A tryptophan on a short helix stands out at the chosen site of the target, a CpXC domain-containing protein. Facing it is a helical minibinder of 74 residues. Every complex here is a computer model, and every binding outcome is predicted rather than measured.

Target sequence: MVKVKYKVACPFCKTQHESEIDMAYRKDKKFNVRKSNKNLHICKNEKCSKEFIVEIDSHGGVSSMPTKSAEKDGIFPWEMIVDGKIVSIEEN

Starting binder: SREEERIEEEITEIMAELYRELRERFPEKESRRLREKALKRLRERPSLREPLEFARRMYRALMRSPEELIRLLN

Predicted structure:
Amino acid sequence: MVKVKYKVACPFCKTQHESEIDMAYRKDKKFNVRKSNKNLHICKNEKCSKEFIVEIDSHGGVSSMPTKSAEKDGIFPWEMIVDGKIVSIEEN
Amino acid sequence: SREEERIEEEITEIMAELYRELRERFPEKESRRLREKALKRLRERPSLREPLEFARRMYRALMRSPEELIRLLN
């Protein structure tokens, strides 16, 4: 198990967030994404406070995206995806 | 509906991967331009099933070559 620290922007207001998620490696050094690879956020910007999800793929790509509420604004979730970055990976 | 929610989630996952691959293969300005073209093509399709199939086509095309994606989007 490794602690993956990442930084990412809120897909609604672009406020930067830094957080972490525990992940496991596969034998081929890619992340095992079948278990834990997503983290739920509530934007820390008080004027926004919207929910969003961060996902880390098997290659270490980080993305933030809204939950399902974007449909009320006529904007699909895939139109709001924002790229993030891994900051560090630490052995637990 | 629950089926629609599953389809939206799958499209979102595919598009997130597509955008990552675009960033790795194209300069920033071009990757943003291609992202916008991909989004335009998804909006042209009225049902969720068709955007899902097109998102899959775009991803597969890019994995074959950047030129194949460009042709698909034109």

Substituted residues always belong to the binder, and their contact partners to the target. Each round modifies the best design so far, and only improvements carry forward.

## Round 1: Arg20Glu/Leu39Val

Arg20 on helix 1 forms a salt bridge with target Asp57, while Leu39 on helix 2 rests against Trp78 and Glu79. Computed binding goes down. The variant has no reliable placement, but repulsion between Glu20 and Asp57 is a plausible contributor.

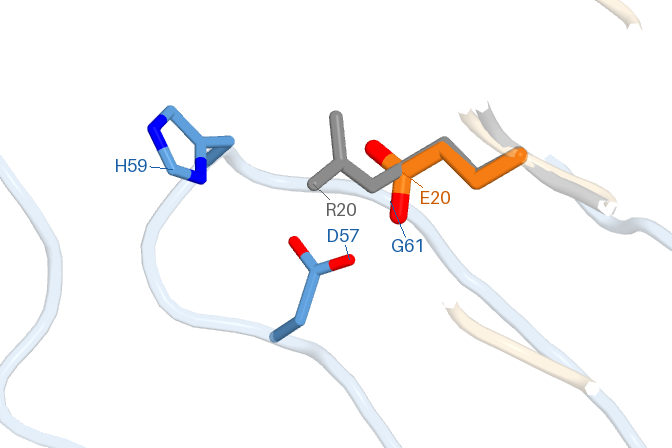
Arg20Glu overlaid on the earlier pose, with the old side chain gray, the new one orange, and target Asp57, His59 and Gly61 blue. Here and below, any dashes link polar atoms that lie close in one sampled model; the text follows the consensus of the predictions, so the two can differ.

## Round 2: Ile11Glu/Arg23Thr

On helix 1, Ile11 touches target Trp78 and Arg23 pairs with Asp83. The variant underperforms badly in silico. Its docking is uncertain; the charge beside the tryptophan and the loss of the arginine could both be costly.

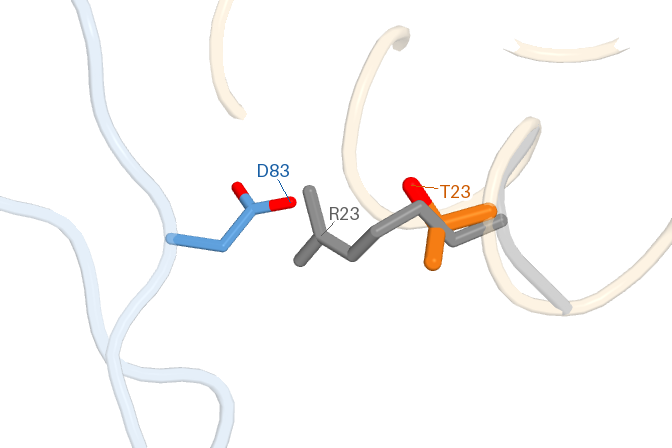
Arg23Thr overlaid on the earlier pose, near target Asp83.

## Round 3: Thr12Leu/Arg43Lys

Thr12 on helix 1 meets target Pro77, and Arg43 on helix 2 bridges to Glu79. Together the substitutions lower computed binding. Without a dependable pose, added bulk at 12 and shorter reach at 43 are only possible explanations.

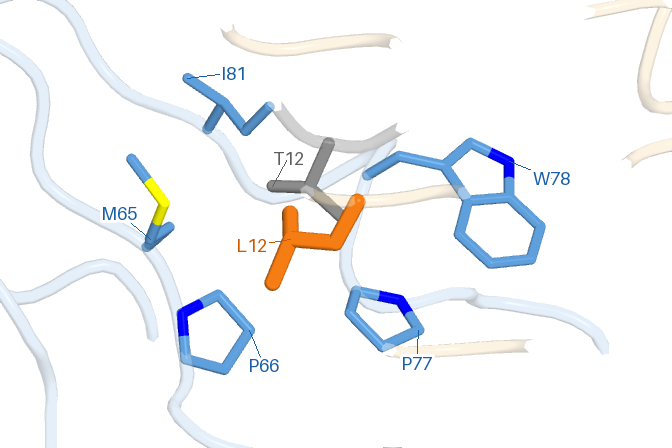
Thr12Leu with target Met65, Pro77, Trp78 and Ile81.

## Round 4: Tyr19Glu/Leu48Ile

Tyr19 on helix 1 hydrogen-bonds to the backbone of target Trp78 and lies against Ile81; Leu48 on helix 3 contacts Phe76. Computed binding falls sharply. No clear arrangement emerges, though glutamate seems a poor replacement for a ring beside nonpolar Ile81.

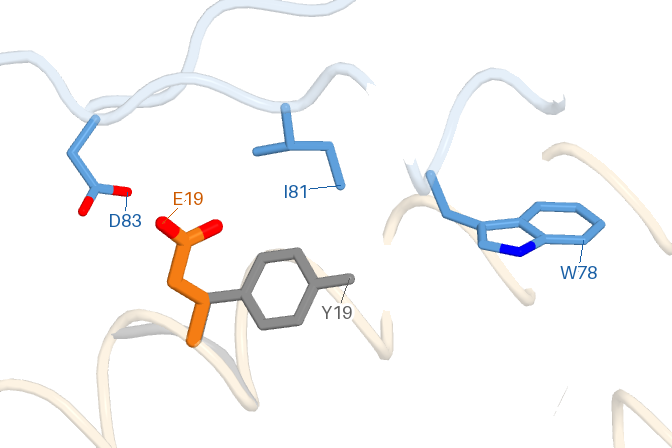
Tyr19Glu overlaid on the earlier pose, with target Trp78, Ile81 and Asp83.

## Round 5: Glu24Arg/Leu62Val

Neither Glu24 on helix 1 nor Leu62 on helix 3 holds a consistent target contact. This pair outperforms the start by a wide margin in silico and is kept. Arg24 forms a salt bridge with Asp57 and leans on His59, while Val62 stays unengaged. Binder Arg20 gains contacts with Gly61 and Ser63, and binder Glu17 pairs with Arg34. The charge reversal near Asp57 is the likelier cause, although this round does not isolate it.

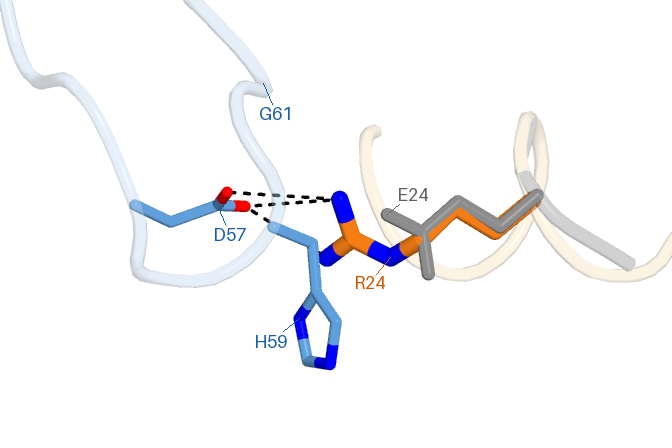
Glu24Arg with target Asp57, His59 and Gly61, the old binder overlaid on the new pose.

## Round 6: Glu8Lys/Arg24Leu

Glu8 on helix 1 hydrogen-bonds to target Ser69 and touches Trp78; Arg24 engages Asp57 and His59. The result is a drop in computed binding. Lys8 retains Trp78 and pairs with Glu71, but Leu24 finds no partner. The new salt bridge apparently cannot offset the losses.

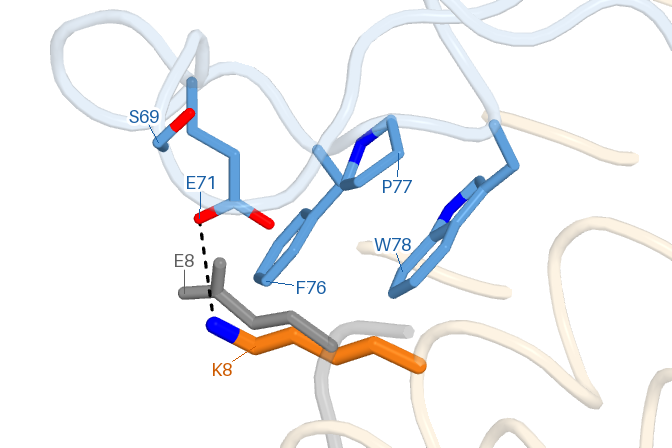
Glu8Lys with target Ser69, Glu71 and Trp78.

## Round 7: Met15Gln/Leu48Met

Met15 on helix 1 sits against target Trp78, while Leu48 now only grazes Phe76 and Trp78. In silico, the variant underperforms heavily. It cannot be placed with confidence, but a polar amide may cover the tryptophan less well than methionine does.

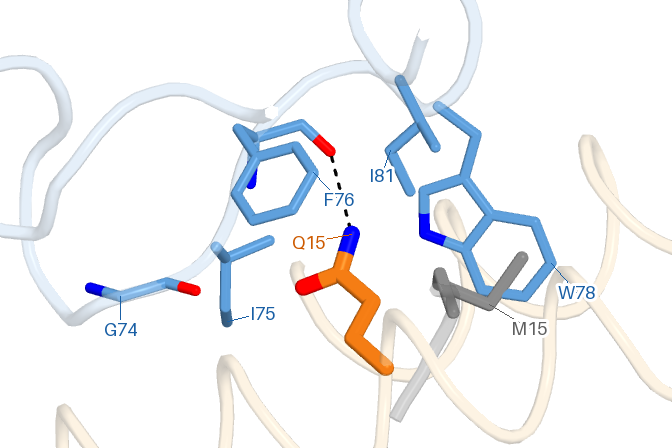
Met15Gln with target Phe76, Trp78 and Ile81.

## Round 8: Arg20Asn/Arg35Leu

Arg20 pairs with target Glu55 and Asp57, touches Gly61 and hydrogen-bonds to Ser63. Arg35 on helix 2 donates a hydrogen bond to the Ile81 backbone. Computed binding goes down steeply. Asn20 hydrogen-bonds to Asp57 and Ser63 but cannot form salt bridges, and Leu35 disengages. Either loss could be responsible.

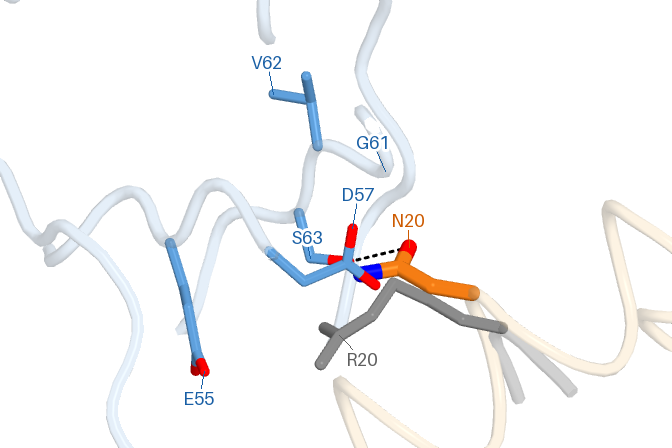
Arg20Asn with target Glu55, Asp57 and Ser63.

## Round 9: Tyr19Phe

In the best design so far, Tyr19 rests on target Ile81 without its original hydrogen bond. Computed binding goes up, and Phe19 carries forward. The ring still meets Ile81, suggesting that this spot prefers a nonpolar group to an unpartnered hydroxyl. The gain comes despite binder Glu17 losing its bridge to Arg34.

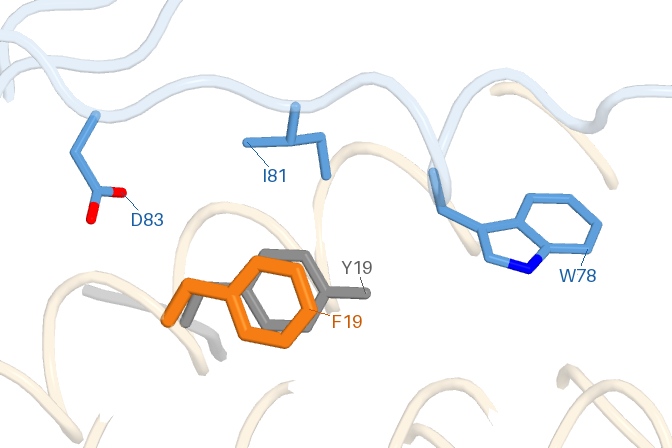
Tyr19Phe with target Trp78, Ile81 and Asp83.

## Round 10: Arg35Val/Leu42Ala

From helix 2, Arg35 bonds to the backbone of target Ile81 and Leu42 flanks Trp78. The pair greatly underperforms in silico. Val35 reaches Trp78, but Ala42 loses contact, the binder shifts, and its Glu8 and Ile11 leave the tryptophan. The larger side chains probably help hold the binder in position.

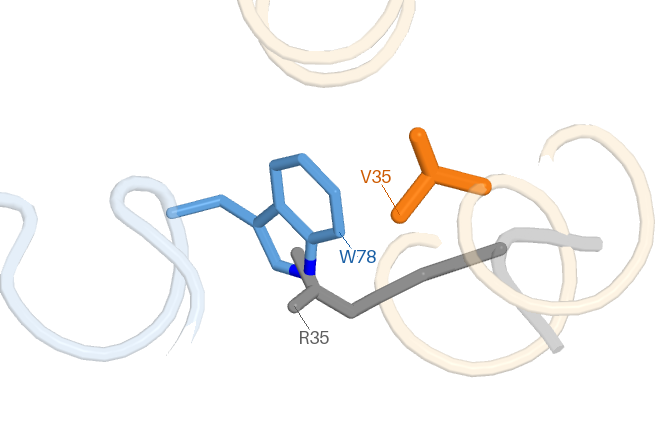
Arg35Val with target Trp78, the old binder overlaid on the new pose.

## Round 11: Glu13Leu/Pro51Lys

Glu13 on helix 1 forms a salt bridge with target Lys38; Pro51 on helix 3 has no regular partner. The variant outperforms the best design so far in silico, so both substitutions stay. Leu13 only brushes Lys38, Glu55 and Met65, whereas Lys51 lies against Phe76 and Trp78. Lysine's hydrocarbon stretch may suit these rings, but the two contributions cannot be separated.

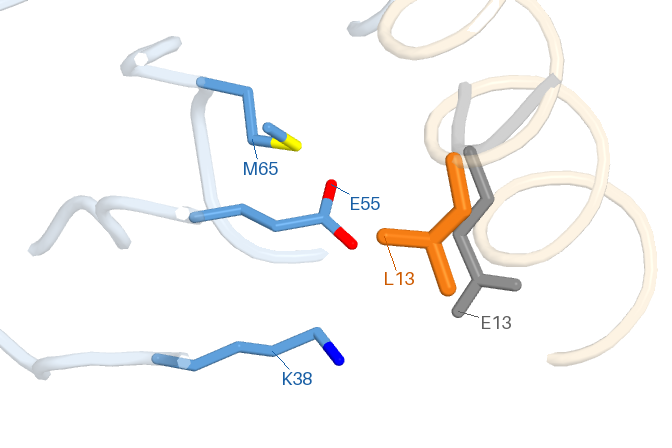
Glu13Leu with target Lys38, Glu55 and Met65.

## Round 12: Arg24Ser

Arg24 still pairs with target Asp57 and contacts His59. With serine, computed binding drops a long way. Ser24 holds neither partner, presumably because it is short and uncharged, and small contact gains elsewhere do not compensate.

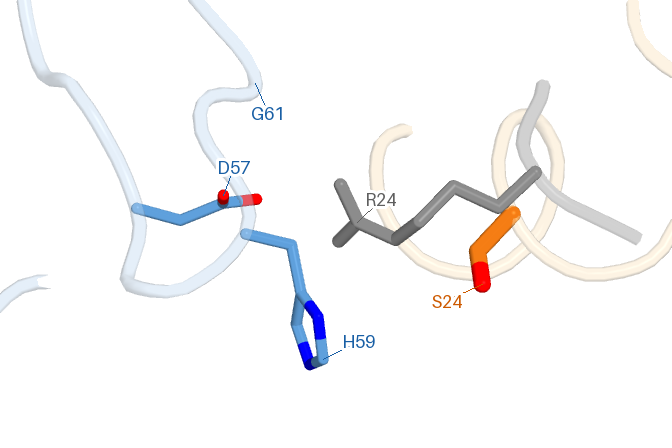
Arg24Ser with target Asp57, His59 and Gly61.

## Round 13: Arg24Lys

This substitution preserves the positive charge that Arg24 presents to target Asp57 and His59. It underperforms markedly in silico. Lys24 skims His59 and makes no salt bridge. Charge alone appears insufficient: arginine's longer reach and flat guanidinium group probably matter.

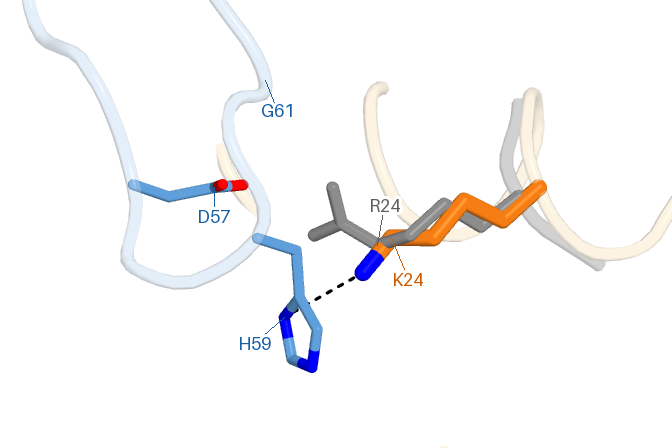
Arg24Lys with target Asp57, His59 and Gly61.

## Round 14: Arg20His

Arg20 bridges to target Glu55 and Asp57, lies along Gly61 and Val62, and bonds to Ser63. Histidine brings computed binding down. His20 keeps the packing and hydrogen-bonds to Asp57, Ser63 and the Val62 backbone, but the salt bridges vanish. A mostly neutral ring likely suits these acidic strands less well.

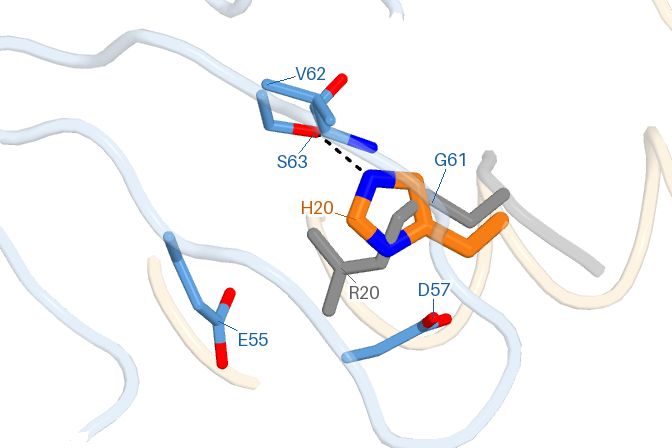
Arg20His with target Glu55, Asp57, Val62 and Ser63.

## Round 15: Lys51Gln

Lys51 lies against target Phe76 and Trp78. Computed binding is essentially unchanged, and lysine is retained. Gln51 makes only glancing contact with the rings, so close packing here seems dispensable. The gain in round 11 may instead reflect Leu13 or the removal of proline.

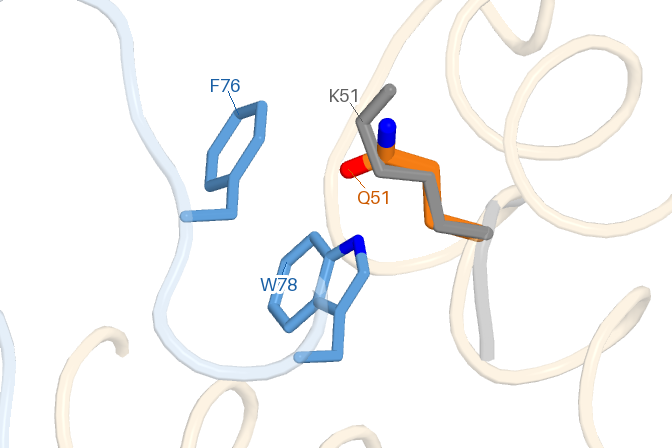
Lys51Gln with target Phe76 and Trp78.

## Round 16: Glu8Ala/Ala16Leu

On helix 1, Glu8 touches target Trp78, and Ala16 fits against Met65 and Ile81. The variant underperforms severely in silico. Ala8 scarcely reaches Ser69 and Trp78. Leu16 keeps alanine's partners, but binder Thr12 loses them and binder Arg20 leaves Gly61. Leucine may wedge the helix away, though trimming Glu8 could also contribute.

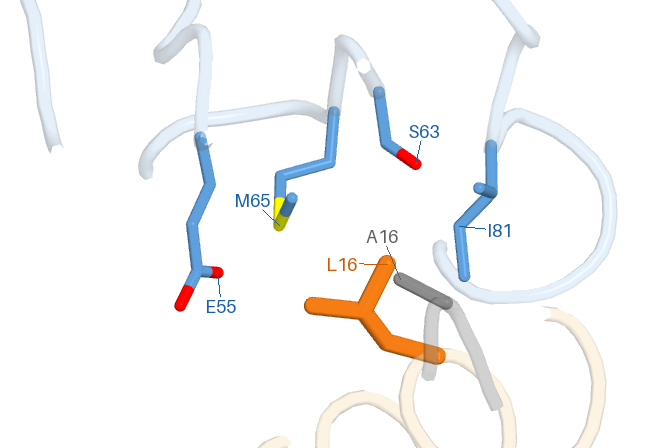
Ala16Leu with target Glu55, Ser63, Met65 and Ile81.

## The final design

The best design overall comes from round 11 and carries Glu13Leu/Tyr19Phe/Glu24Arg/Pro51Lys/Leu62Val. It far outperforms the start in silico, with a confidently predicted interface.

Final binder: SREEERIEEEITLIMAELFRELRRRFPEKESRRLREKALKRLRERPSLREKLEFARRMYRAVMRSPEELIRLLN

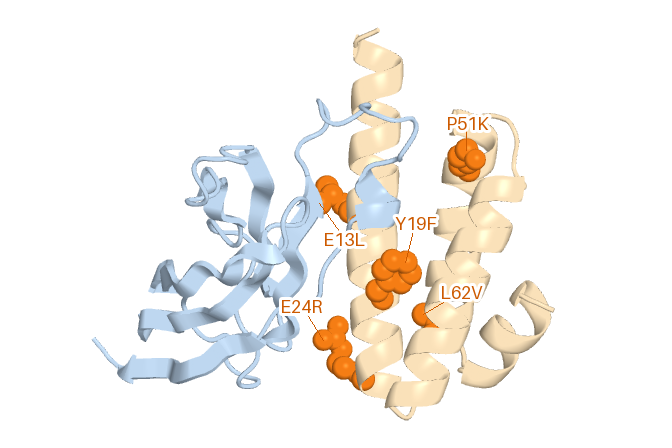
The final complex, with the target pale blue, the binder pale orange and side chains that differ from the start as orange spheres.

## What this target wants

The predictions favor a nonpolar cradle for target Trp78, supplied by binder Ile11, Met15, Leu39 and Leu42. Next to it, target Ile81 is met by compact Thr12 and Ala16, a phenylalanine at 19, and a hydrogen bond from Arg35 to its backbone. Of these positions, only 19 is tested alone, so the others' individual roles remain inferences.

Along the target's acidic patch, the models favor binder arginines: Arg20 for Glu55 and Asp57, Arg24 for Asp57 and His59, and, less certainly, Arg23 for Asp83. Binder position 51 accepts either lysine or glutamine.

For predicted binding, the changes to avoid are acidic side chains facing Asp57, polar or smaller ones in the tryptophan cradle, probably extra bulk at 16, and replacing Arg20 or Arg24, where even lysine at 24 falls well short.